# An antibody Fv against 50S ribosomal protein L23

The target was 50S ribosomal protein L23 from a termite gut metagenome: MEYTTAPLRKVISPKETLKNLPIGVEYEILAKDIKSNVLRSMKTQLEREFDMKFKVSEAGLVDRTKVTRLK

The starting Fv, with heavy (HC) and light (LC) chains each numbered sequentially: VH: EVQLLESGPGLVKPSQTLSLTCTVSGGDILSAGISWSWIRQHPGKGLEWIGYIFLGVFRNYNPSLKSRVAMSVDTSKNQFSLTLSSVTAADTAVYYCARLVIQQGYFDIWGQGTLVTVSS VL: DIQMTQSPSSLSASVGDRVTIACRASQSIDDKLNWYQQKPGKAPKLLIYAADNLHSGVPSRFSGSGSGTDFTLTISSVRPEDFATYFCQQYGKYPLTFGQGTKVDIK

Structure prediction before any mutation:
């Protein structure tokens, strides 16, 4: 089979990934994937632009953050 | 057609780390609305959900295993992986990878399963 | 965690029989219950989702009912290929949990 070029994979922005979270589920995110200050900035932006609310917590965590979409 | 295949060692010694990889063919591992899960079935018993990873970065783990579980995605190989640390004989099971449709909460595509035995 | 209890644990049936399997959740999960069929040496296969919706390609002799805590899977006229173990699974609350299974054997 001839394999010339794989199509480019669509990269979903970190903000768009938060927008797609199901309501009521707590997720763990590694800092190497999305840093906590970036998550908090995106939370603020999404809550301002849409009828959404998130809980972001890193209490007791060194390399990860917890996020839950509340609405 | 999306297909899932588990790979990894079938025998692991107690206290070591169990490592499994699931190769996804015919689908994009970073698809919204679906997540990539690990489920295990102990001999002659029911099924236990281990956890999933969504969009490569959002991890949701069974609290009973959370302290020992890690999951990751390798997008270049279209694979997702499980590690389970500090294993004992109680971790002997058939391990399945499976696709979860998040909104409807069901697993519509499963790998064939791989037996992992924890023994000295 | 929500515990899922199936009854009976096993049953025997003849081809053509009506088979019913019950699944009870330890707390209300609305309609957030799925059913799977598993044959020996194989992965589970989705049958019913959201209590009463037939998954694509599943024969119409399978049906589901219930809401809240009590759910039923029915096989209206069992066929030889239906002898298997059946599991319920809830997604009303994480962690996702499965019933212990009901084995349906040929009589």
């Amino acid at each position: 089979m001839e394999y010339t070029t794989a199509p480019l994979r669509k990269v979903i922005s970190p903000k768009e990934t938060l927008k797609n979270l199901p309501i009521g589920v707590e997720y763990e995110i590694l800092a190497k994937d999305i840093k906590s200050n970036v998550l908090r900035s995106m939370k603020t932006q999404l809550e301002r632009e849409f009828d959404m609310k998130f809980k972001v917590s890193e209490a007791g965590l060194v390399d990860r953050t917890k996020v839950t979409r509340l609405k | 057609e999306v297909q899932l295949l588990e790979s990894g060692p079938g025998l692991v010694k107690p206290s070591q780390t169990l490592s499994l990889t699931c190769t996804v063919s015919g689908g994009d591992i970073l698809s919204a609305g679906i997540s990539w899960s690990w489920i295990r079935q102990h001999p002659g018993k029911g099924l236990e959900w281990i956890g999933y990873i969504f969009l490569g970065v959002f991890r949701n783990y069974n609290p009973s295993l959370k302290s020992r579980v890690a999951m990751s995605v390798d997008t270049s190989k279209n694979q997702f992986s499980l590690t389970l640390s500090s294993v004992t004989a109680a971790d002997t099971a058939v391990y399945y990878c499976a696709r979860l449709v998040i909104q409807q909460g069901y697993f519509d595509i499963w790998g064939q399963g791989t037996l992992v035995t924890v023994s000295s | 965690d929500i515990q899922m209890t199936q009854s009976p644990s096993s049953l025997s049936a003849s081809v053509g029989d009506r088979v019913t399997i019950a699944c009870r959740a330890s707390q209300s999960i609305d309609d957030k219950l799925n059913w799977y069929q598993q044959k020996p040496g194989k992965a589970p296969k989705l049958l019913i989702y959201a209590a009463d919706n037939l998954h694509s390609g599943v024969p119409s002799r399978f049906s589901g009912s219930g809401s809240g805590t009590d759910f039923t899977l029915t096989i209206s006229s069992v066929r030889p290929e239906d002898f298997a173990t059946y599991f319920c699974q809830q997604y009303g609350k994480y962690p996702l949990t499965f019933g212990q299974g009901t084995k349906v054997d040929i009589k």

All structures and all gains or losses in binding described here were computed, and none was checked by experiment.

## CDR-H2 and CDR-L3

The first candidate put histidine in place of HC Val57 and lysine in place of HC Asn60, both in CDR-H2, and was predicted to diminish binding. Valine had rested against target Asp33; histidine hydrogen-bonded to it and also touched target Ile34. Lysine kept the asparagine's contact with target Tyr27, reached target Val25 and bonded to the backbone of target Glu26. These added contacts did not explain the decline.

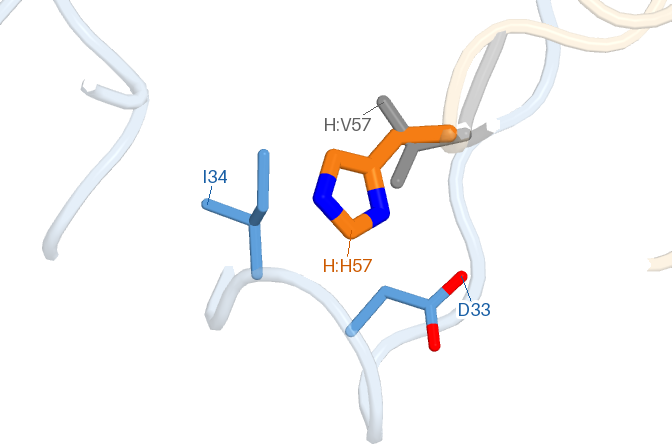
Histidine in place of HC Val57 near target Asp33 and Ile34, with the old side chain gray, the new one orange and target residues blue. These views use one predicted model apiece and draw its polar contacts as dashes; some don't hold up in repeat predictions, and the text doesn't count them.

With valine in place of LC Tyr94, in CDR-L3, the modelled interface deteriorated sharply. Tyrosine had packed against target Val25, and without it the complex could not be placed reliably. Valine was probably too short to fill that space.

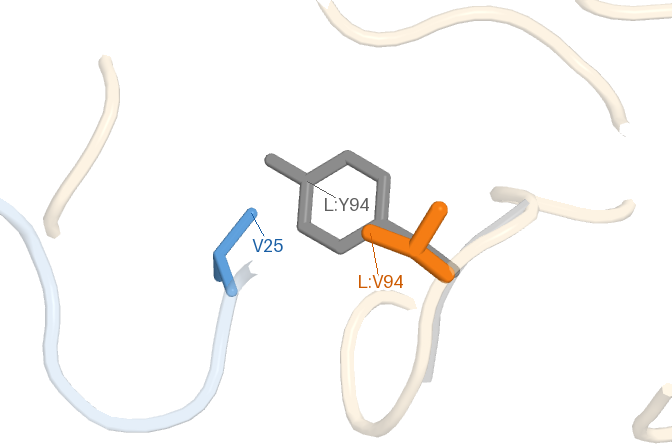
Valine in place of LC Tyr94, shown with target Val25.

Arginine in place of HC Phe54, in CDR-H2, was strongly disfavored by the calculation. The phenyl ring had lain on target Leu21 and Pro22, whereas the mutant gave no dependable binding geometry. This nonpolar patch presumably offered little to repay the cost of stripping water from a charged group.

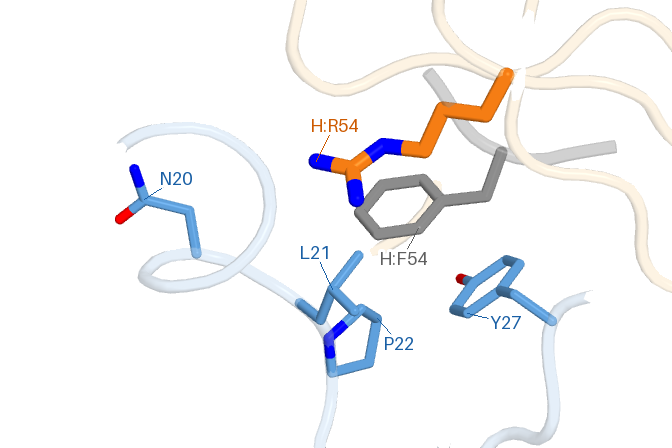
Arginine in place of HC Phe54, with target Asn20, Leu21, Pro22 and Tyr27.

Combining glutamate in place of HC Phe54 with tyrosine in place of HC Val57 was predicted to diminish binding greatly. Glutamate traded the packing on target Leu21 and Pro22 for a hydrogen bond to target Tyr27, while tyrosine spread beyond target Asp33 to Pro14 and Ile34. The antibody shifted, and HC Phe58 lost touch with target Leu21 and Val67. Charge at HC position 54 was again a plausible cause, although the two mutations could not be separated.

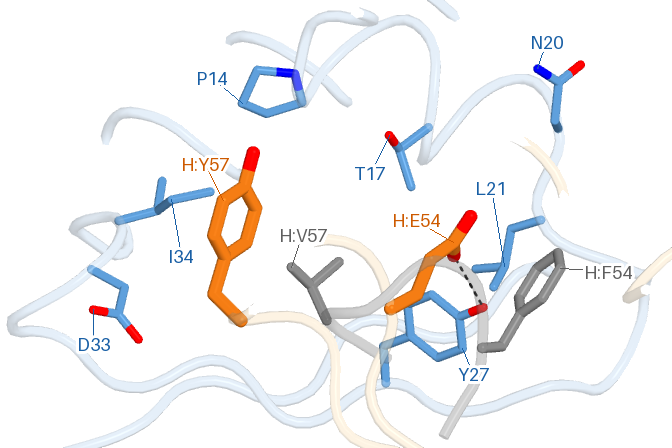
Glutamate in place of HC Phe54 and tyrosine in place of HC Val57, with target Pro14, Thr17, Asn20, Leu21, Tyr27, Asp33 and Ile34.

Histidine in place of HC Val57, this time alone, was disfavored by the calculation. It again added a hydrogen bond to the existing contact with target Asp33, but HC Phe58 parted from target Val67. A new hydrogen bond often merely replaces one to water, so this one may not have offset the disturbed packing.

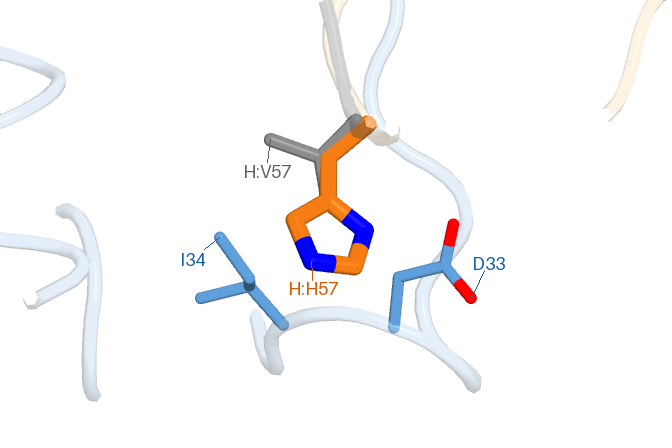
Histidine in place of HC Val57, beside target Asp33 and Ile34.

The modelled interface deteriorated with tryptophan in place of HC Phe54. The larger ring kept the contacts with target Leu21 and Pro22 and extended to Tyr27, while HC Phe58 lost target Val67. Aromatic character alone was evidently insufficient, and the extra bulk may have nudged the loop out of position.

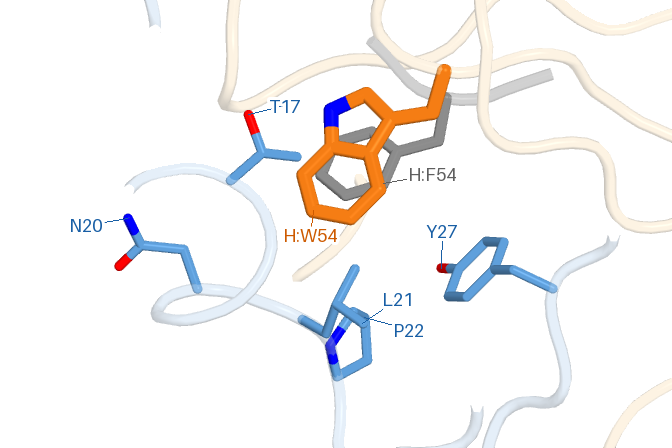
Tryptophan in place of HC Phe54, with target Thr17, Asn20, Leu21, Pro22 and Tyr27.

## Around the target strand carrying Tyr27

Serine in place of HC Arg59 was predicted to diminish binding severely. This CDR-H2 arginine had formed a salt bridge with target Asp33, leaned on target Leu30 and shared a backbone hydrogen bond with target Glu28. No reliable complex emerged with serine. Because serine could in principle make the same backbone bond, the missing charge and reach were the likelier causes.

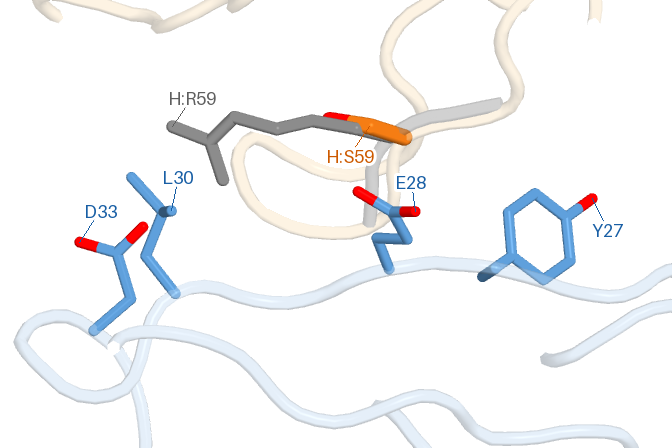
Serine in place of HC Arg59, with target Tyr27, Glu28, Leu30 and Asp33.

The calculation heavily disfavored arginine in place of HC Phe58. The ring had occupied a largely hydrophobic pocket between helix and strand, lined by target Thr17, Leu18, Leu21, Tyr27, Ile29 and Val67. With arginine the binding arrangement became uncertain, as might be expected for a charge directed into such surroundings.

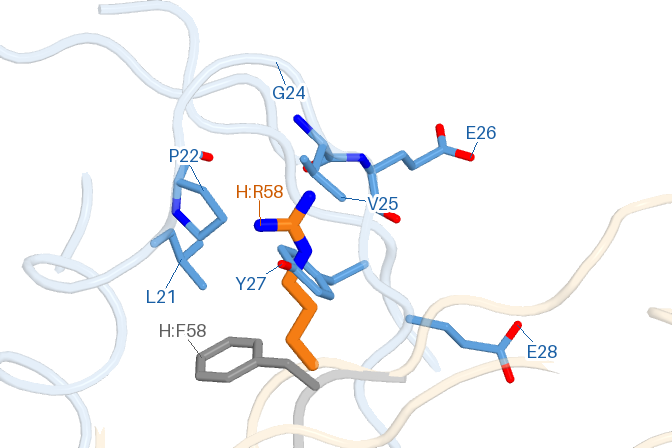
Arginine in place of HC Phe58, overlaid on the earlier design's pose, with target Leu21, Pro22 and Gly24 through Glu28.

A candidate with serine in place of HC Asn60 was predicted to diminish binding. Serine still touched target Tyr27 and gained a hydrogen bond to the backbone of target Glu26, yet HC Phe58 no longer met target Val67. Once more, a local polar gain may have come at the expense of packing nearby.

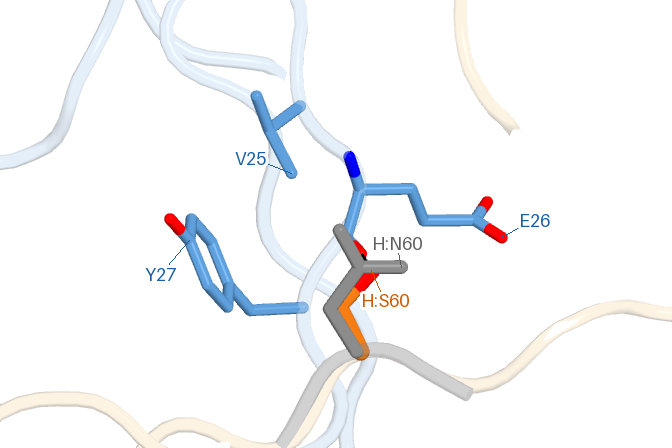
Serine in place of HC Asn60, with target Val25, Glu26 and Tyr27.

Leucine in place of LC Tyr94 made the modelled interface deteriorate markedly. Leucine only grazed target Val25, and a new bond from HC Asn60 to the backbone of target Glu26 did not compensate. Together with the valine result, this suggested that a merely hydrophobic side chain could not replace tyrosine's reach or flat ring.

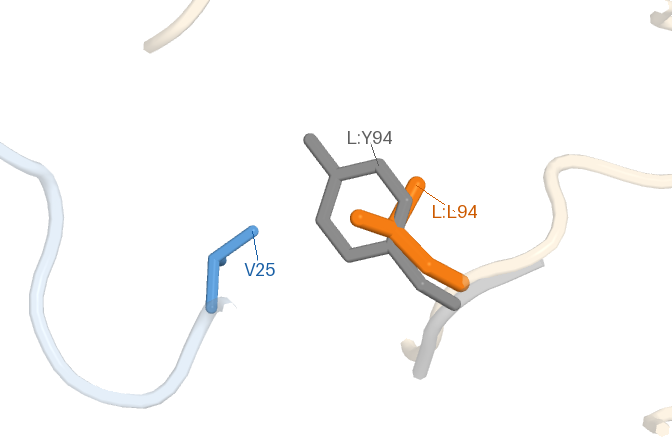
Leucine in place of LC Tyr94, shown with target Val25.

Asparagine in place of HC Tyr52, in CDR-H2, left predicted binding essentially unchanged. Tyrosine had both packed against and hydrogen-bonded to target Tyr27, while asparagine made no lasting contact. HC Asn60 gained a bond to the backbone of target Glu26, which perhaps balanced the loss. The starting sequence remained the working design.

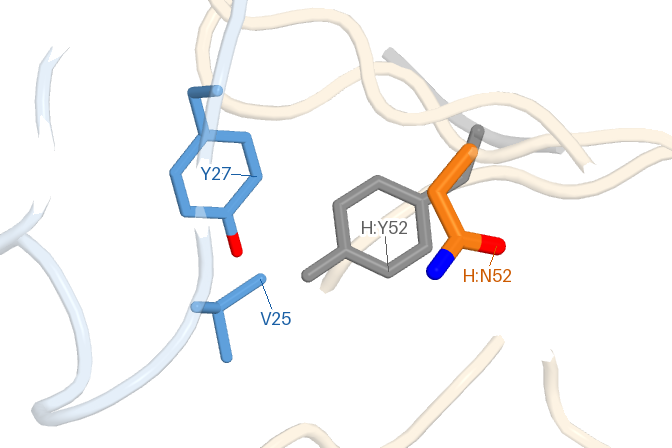
Asparagine in place of HC Tyr52, with target Val25 and Tyr27.

## CDR-H1 and the target's N-terminal loop and helix

Isoleucine in place of HC Leu30 and alanine in place of HC Ser35, both in CDR-H1, were together predicted to boost binding. Leucine had rested on target Arg9, whereas isoleucine made a main-chain hydrogen bond with the backbone of target Leu8. HC position 35 had no persistent target contact before or after, so any effect there was probably indirect. Neither mutation could be credited alone, and both entered the working design.

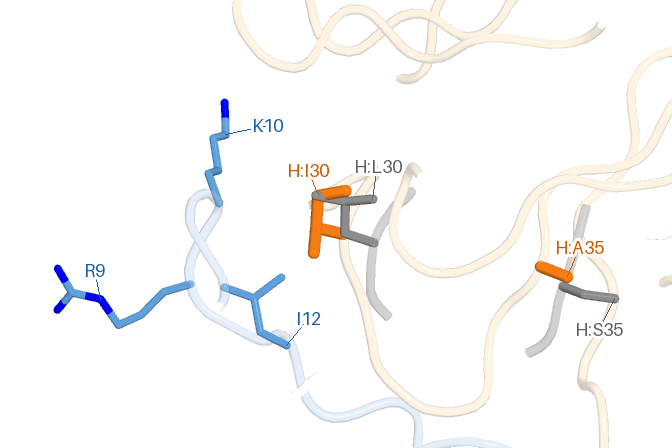
Isoleucine in place of HC Leu30 and alanine in place of HC Ser35, with target Arg9, Lys10 and Ile12.

With tyrosine in place of HC Phe54, the modelled interface improved. In the working design, phenylalanine had touched target Asn20, Leu21 and Pro22. Tyrosine kept the packing on the latter pair and hydrogen-bonded to the backbone of target Asn20, while framework residue HC Asn78 gained packing and a hydrogen bond with target Arg9. The hydroxyl apparently added a polar contact while preserving a ring that already fitted. This mutation was carried forward.

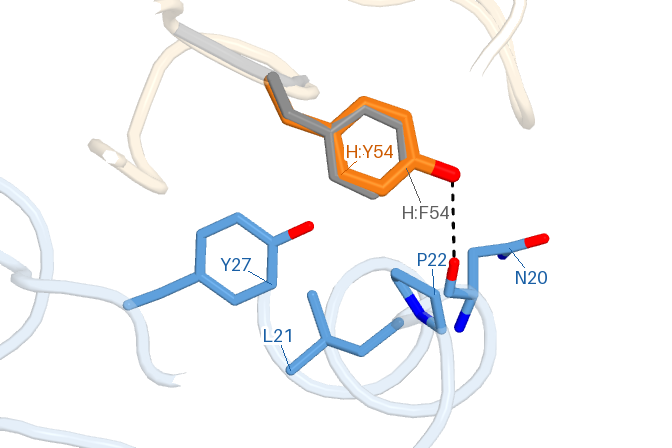
Tyrosine in place of HC Phe54, with target Asn20, Leu21, Pro22 and Tyr27.

## The pocket between helix and strand, and its surroundings

Isoleucine in place of HC Phe58 was neither favored nor disfavored by the calculation, and was not kept. It retained target Thr17, Leu21, Tyr27 and Ile29 but fell short of Leu18 and Val67. HC Leu55 gained target Ile12, and HC Tyr54 lost target Leu21. HC Arg59 gave up its backbone bond to target Glu28 and its contact with Leu30, and approached the like-charged target Lys32. So many losses did not readily explain a neutral result.

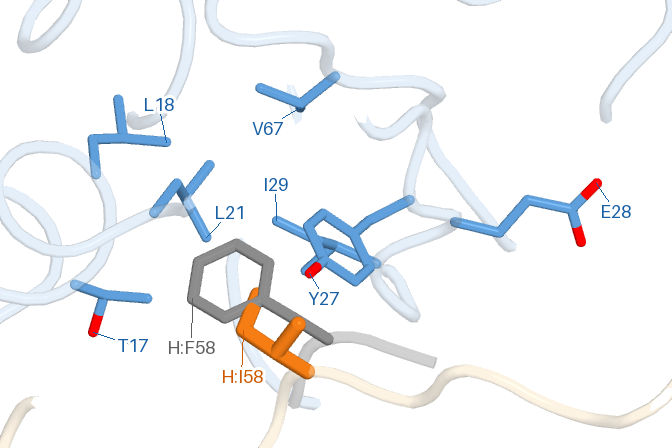
Isoleucine in place of HC Phe58, with target Thr17, Leu18, Leu21, Tyr27, Glu28, Ile29 and Val67.

Glutamine in place of HC Ala32, in CDR-H1, combined with asparagine in place of HC Gly56, in CDR-H2, was predicted to diminish binding. Alanine had only brushed target Asn20, whereas glutamine packed on it and on target Ile12. Asparagine, like glycine, scarcely reached target Asp33. HC Tyr54 lost its bond to target Asn20 and its contact with Pro22, and HC Asn78 lost its bond to target Arg9. The pair may therefore have displaced better interactions than it supplied.

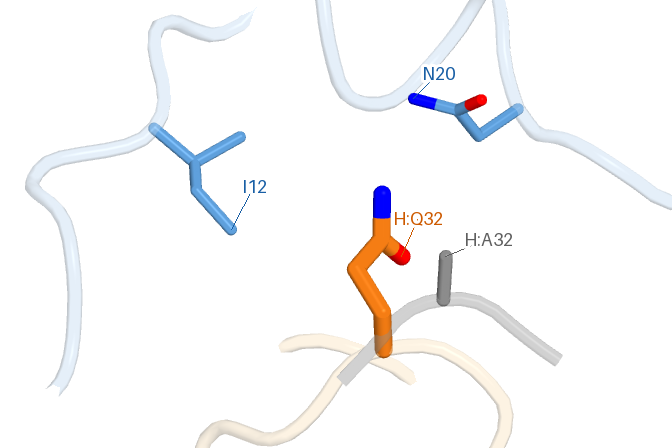
Glutamine in place of HC Ala32, with target Ile12 and Asn20.

Leucine in place of HC Phe58 was favored by the calculation and joined the working design. Like isoleucine, it contacted target Thr17, Leu21, Tyr27 and Ile29 and released Leu18 and Val67, so the Val67 contact was not essential in itself. HC Leu55 moved from target Thr17 to Ile12, and HC Tyr54 lost target Leu21. This time HC Arg59 kept its hold on the strand, suggesting that leucine, branching farther from the backbone, fitted without disturbing its neighbor.

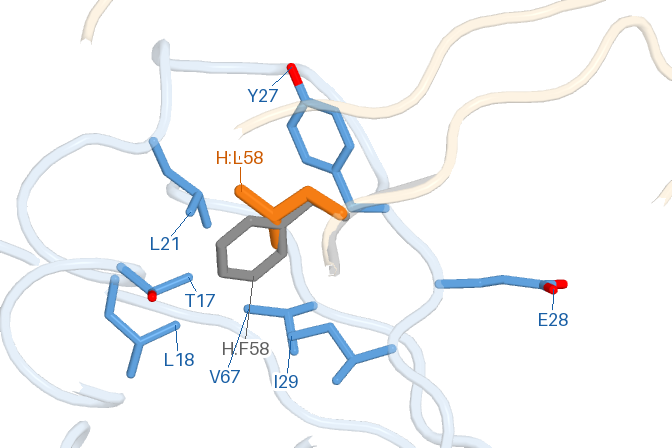
Leucine in place of HC Phe58, with target Thr17, Leu18, Leu21, Tyr27, Glu28, Ile29 and Val67.

With isoleucine in place of HC Leu58 and leucine in place of LC Tyr94, the modelled interface deteriorated greatly. The old residues had occupied the pocket and covered target Val25, respectively, and the candidate yielded no trustworthy arrangement to compare. The LC mutation had been strongly disfavored alone, making it the likelier cause, though isoleucine may have contributed.

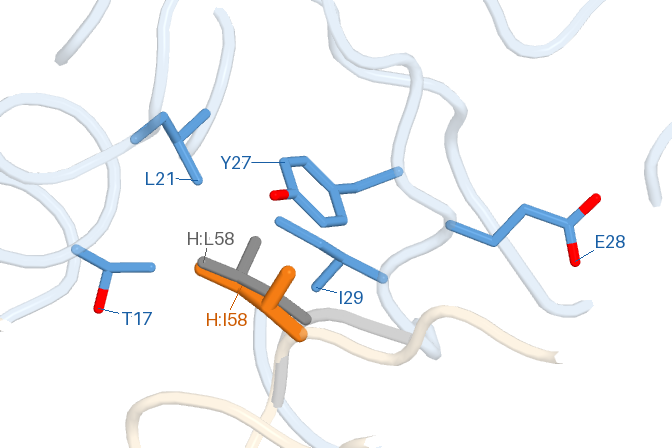
Isoleucine in place of HC Leu58, with target Thr17, Leu21, Tyr27, Glu28 and Ile29.

## The interface as a whole

The best design carried HC Ile30, Ala35, Tyr54 and Leu58, and was predicted to bind far better than the start: VH: EVQLLESGPGLVKPSQTLSLTCTVSGGDIISAGIAWSWIRQHPGKGLEWIGYIYLGVLRNYNPSLKSRVAMSVDTSKNQFSLTLSSVTAADTAVYYCARLVIQQGYFDIWGQGTLVTVSS VL: DIQMTQSPSSLSASVGDRVTIACRASQSIDDKLNWYQQKPGKAPKLLIYAADNLHSGVPSRFSGSGSGTDFTLTISSVRPEDFATYFCQQYGKYPLTFGQGTKVDIK

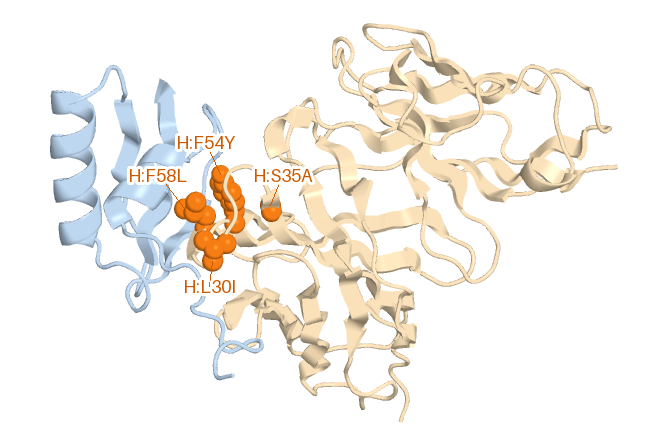
The final complex, with the target pale blue, the antibody pale orange and side chains that differ from the start as orange spheres.

In this confidently modelled complex, CDR-H2 carried most of the interface. The predictions favored a hydrophobic side chain at HC position 58, with leucine the best tried, against target Thr17, Leu21, Tyr27 and Ile29. At HC position 54 they favored a single aromatic ring, especially tyrosine bonded to the backbone of target Asn20. They also favored retaining HC Arg59, which paired with the strand and formed a salt bridge with target Asp33, and LC Tyr94 against target Val25.

At the periphery, HC Ile30 and Ala35 were favored as a pair. In the final model the isoleucine lay on target Lys10 and Ile12, and HC Asp28 formed a salt bridge with target Arg9. HC Val57 and Asn60 fared better than their tested replacements, while HC Tyr52 could give way to asparagine.

The predictions argued against charge at HC positions 54 and 58, tryptophan at HC position 54, serine at HC position 59 and smaller aliphatic residues at LC position 94. Extra hydrogen bonds were no guarantee of improvement, and tended to be favored when the surrounding packing survived.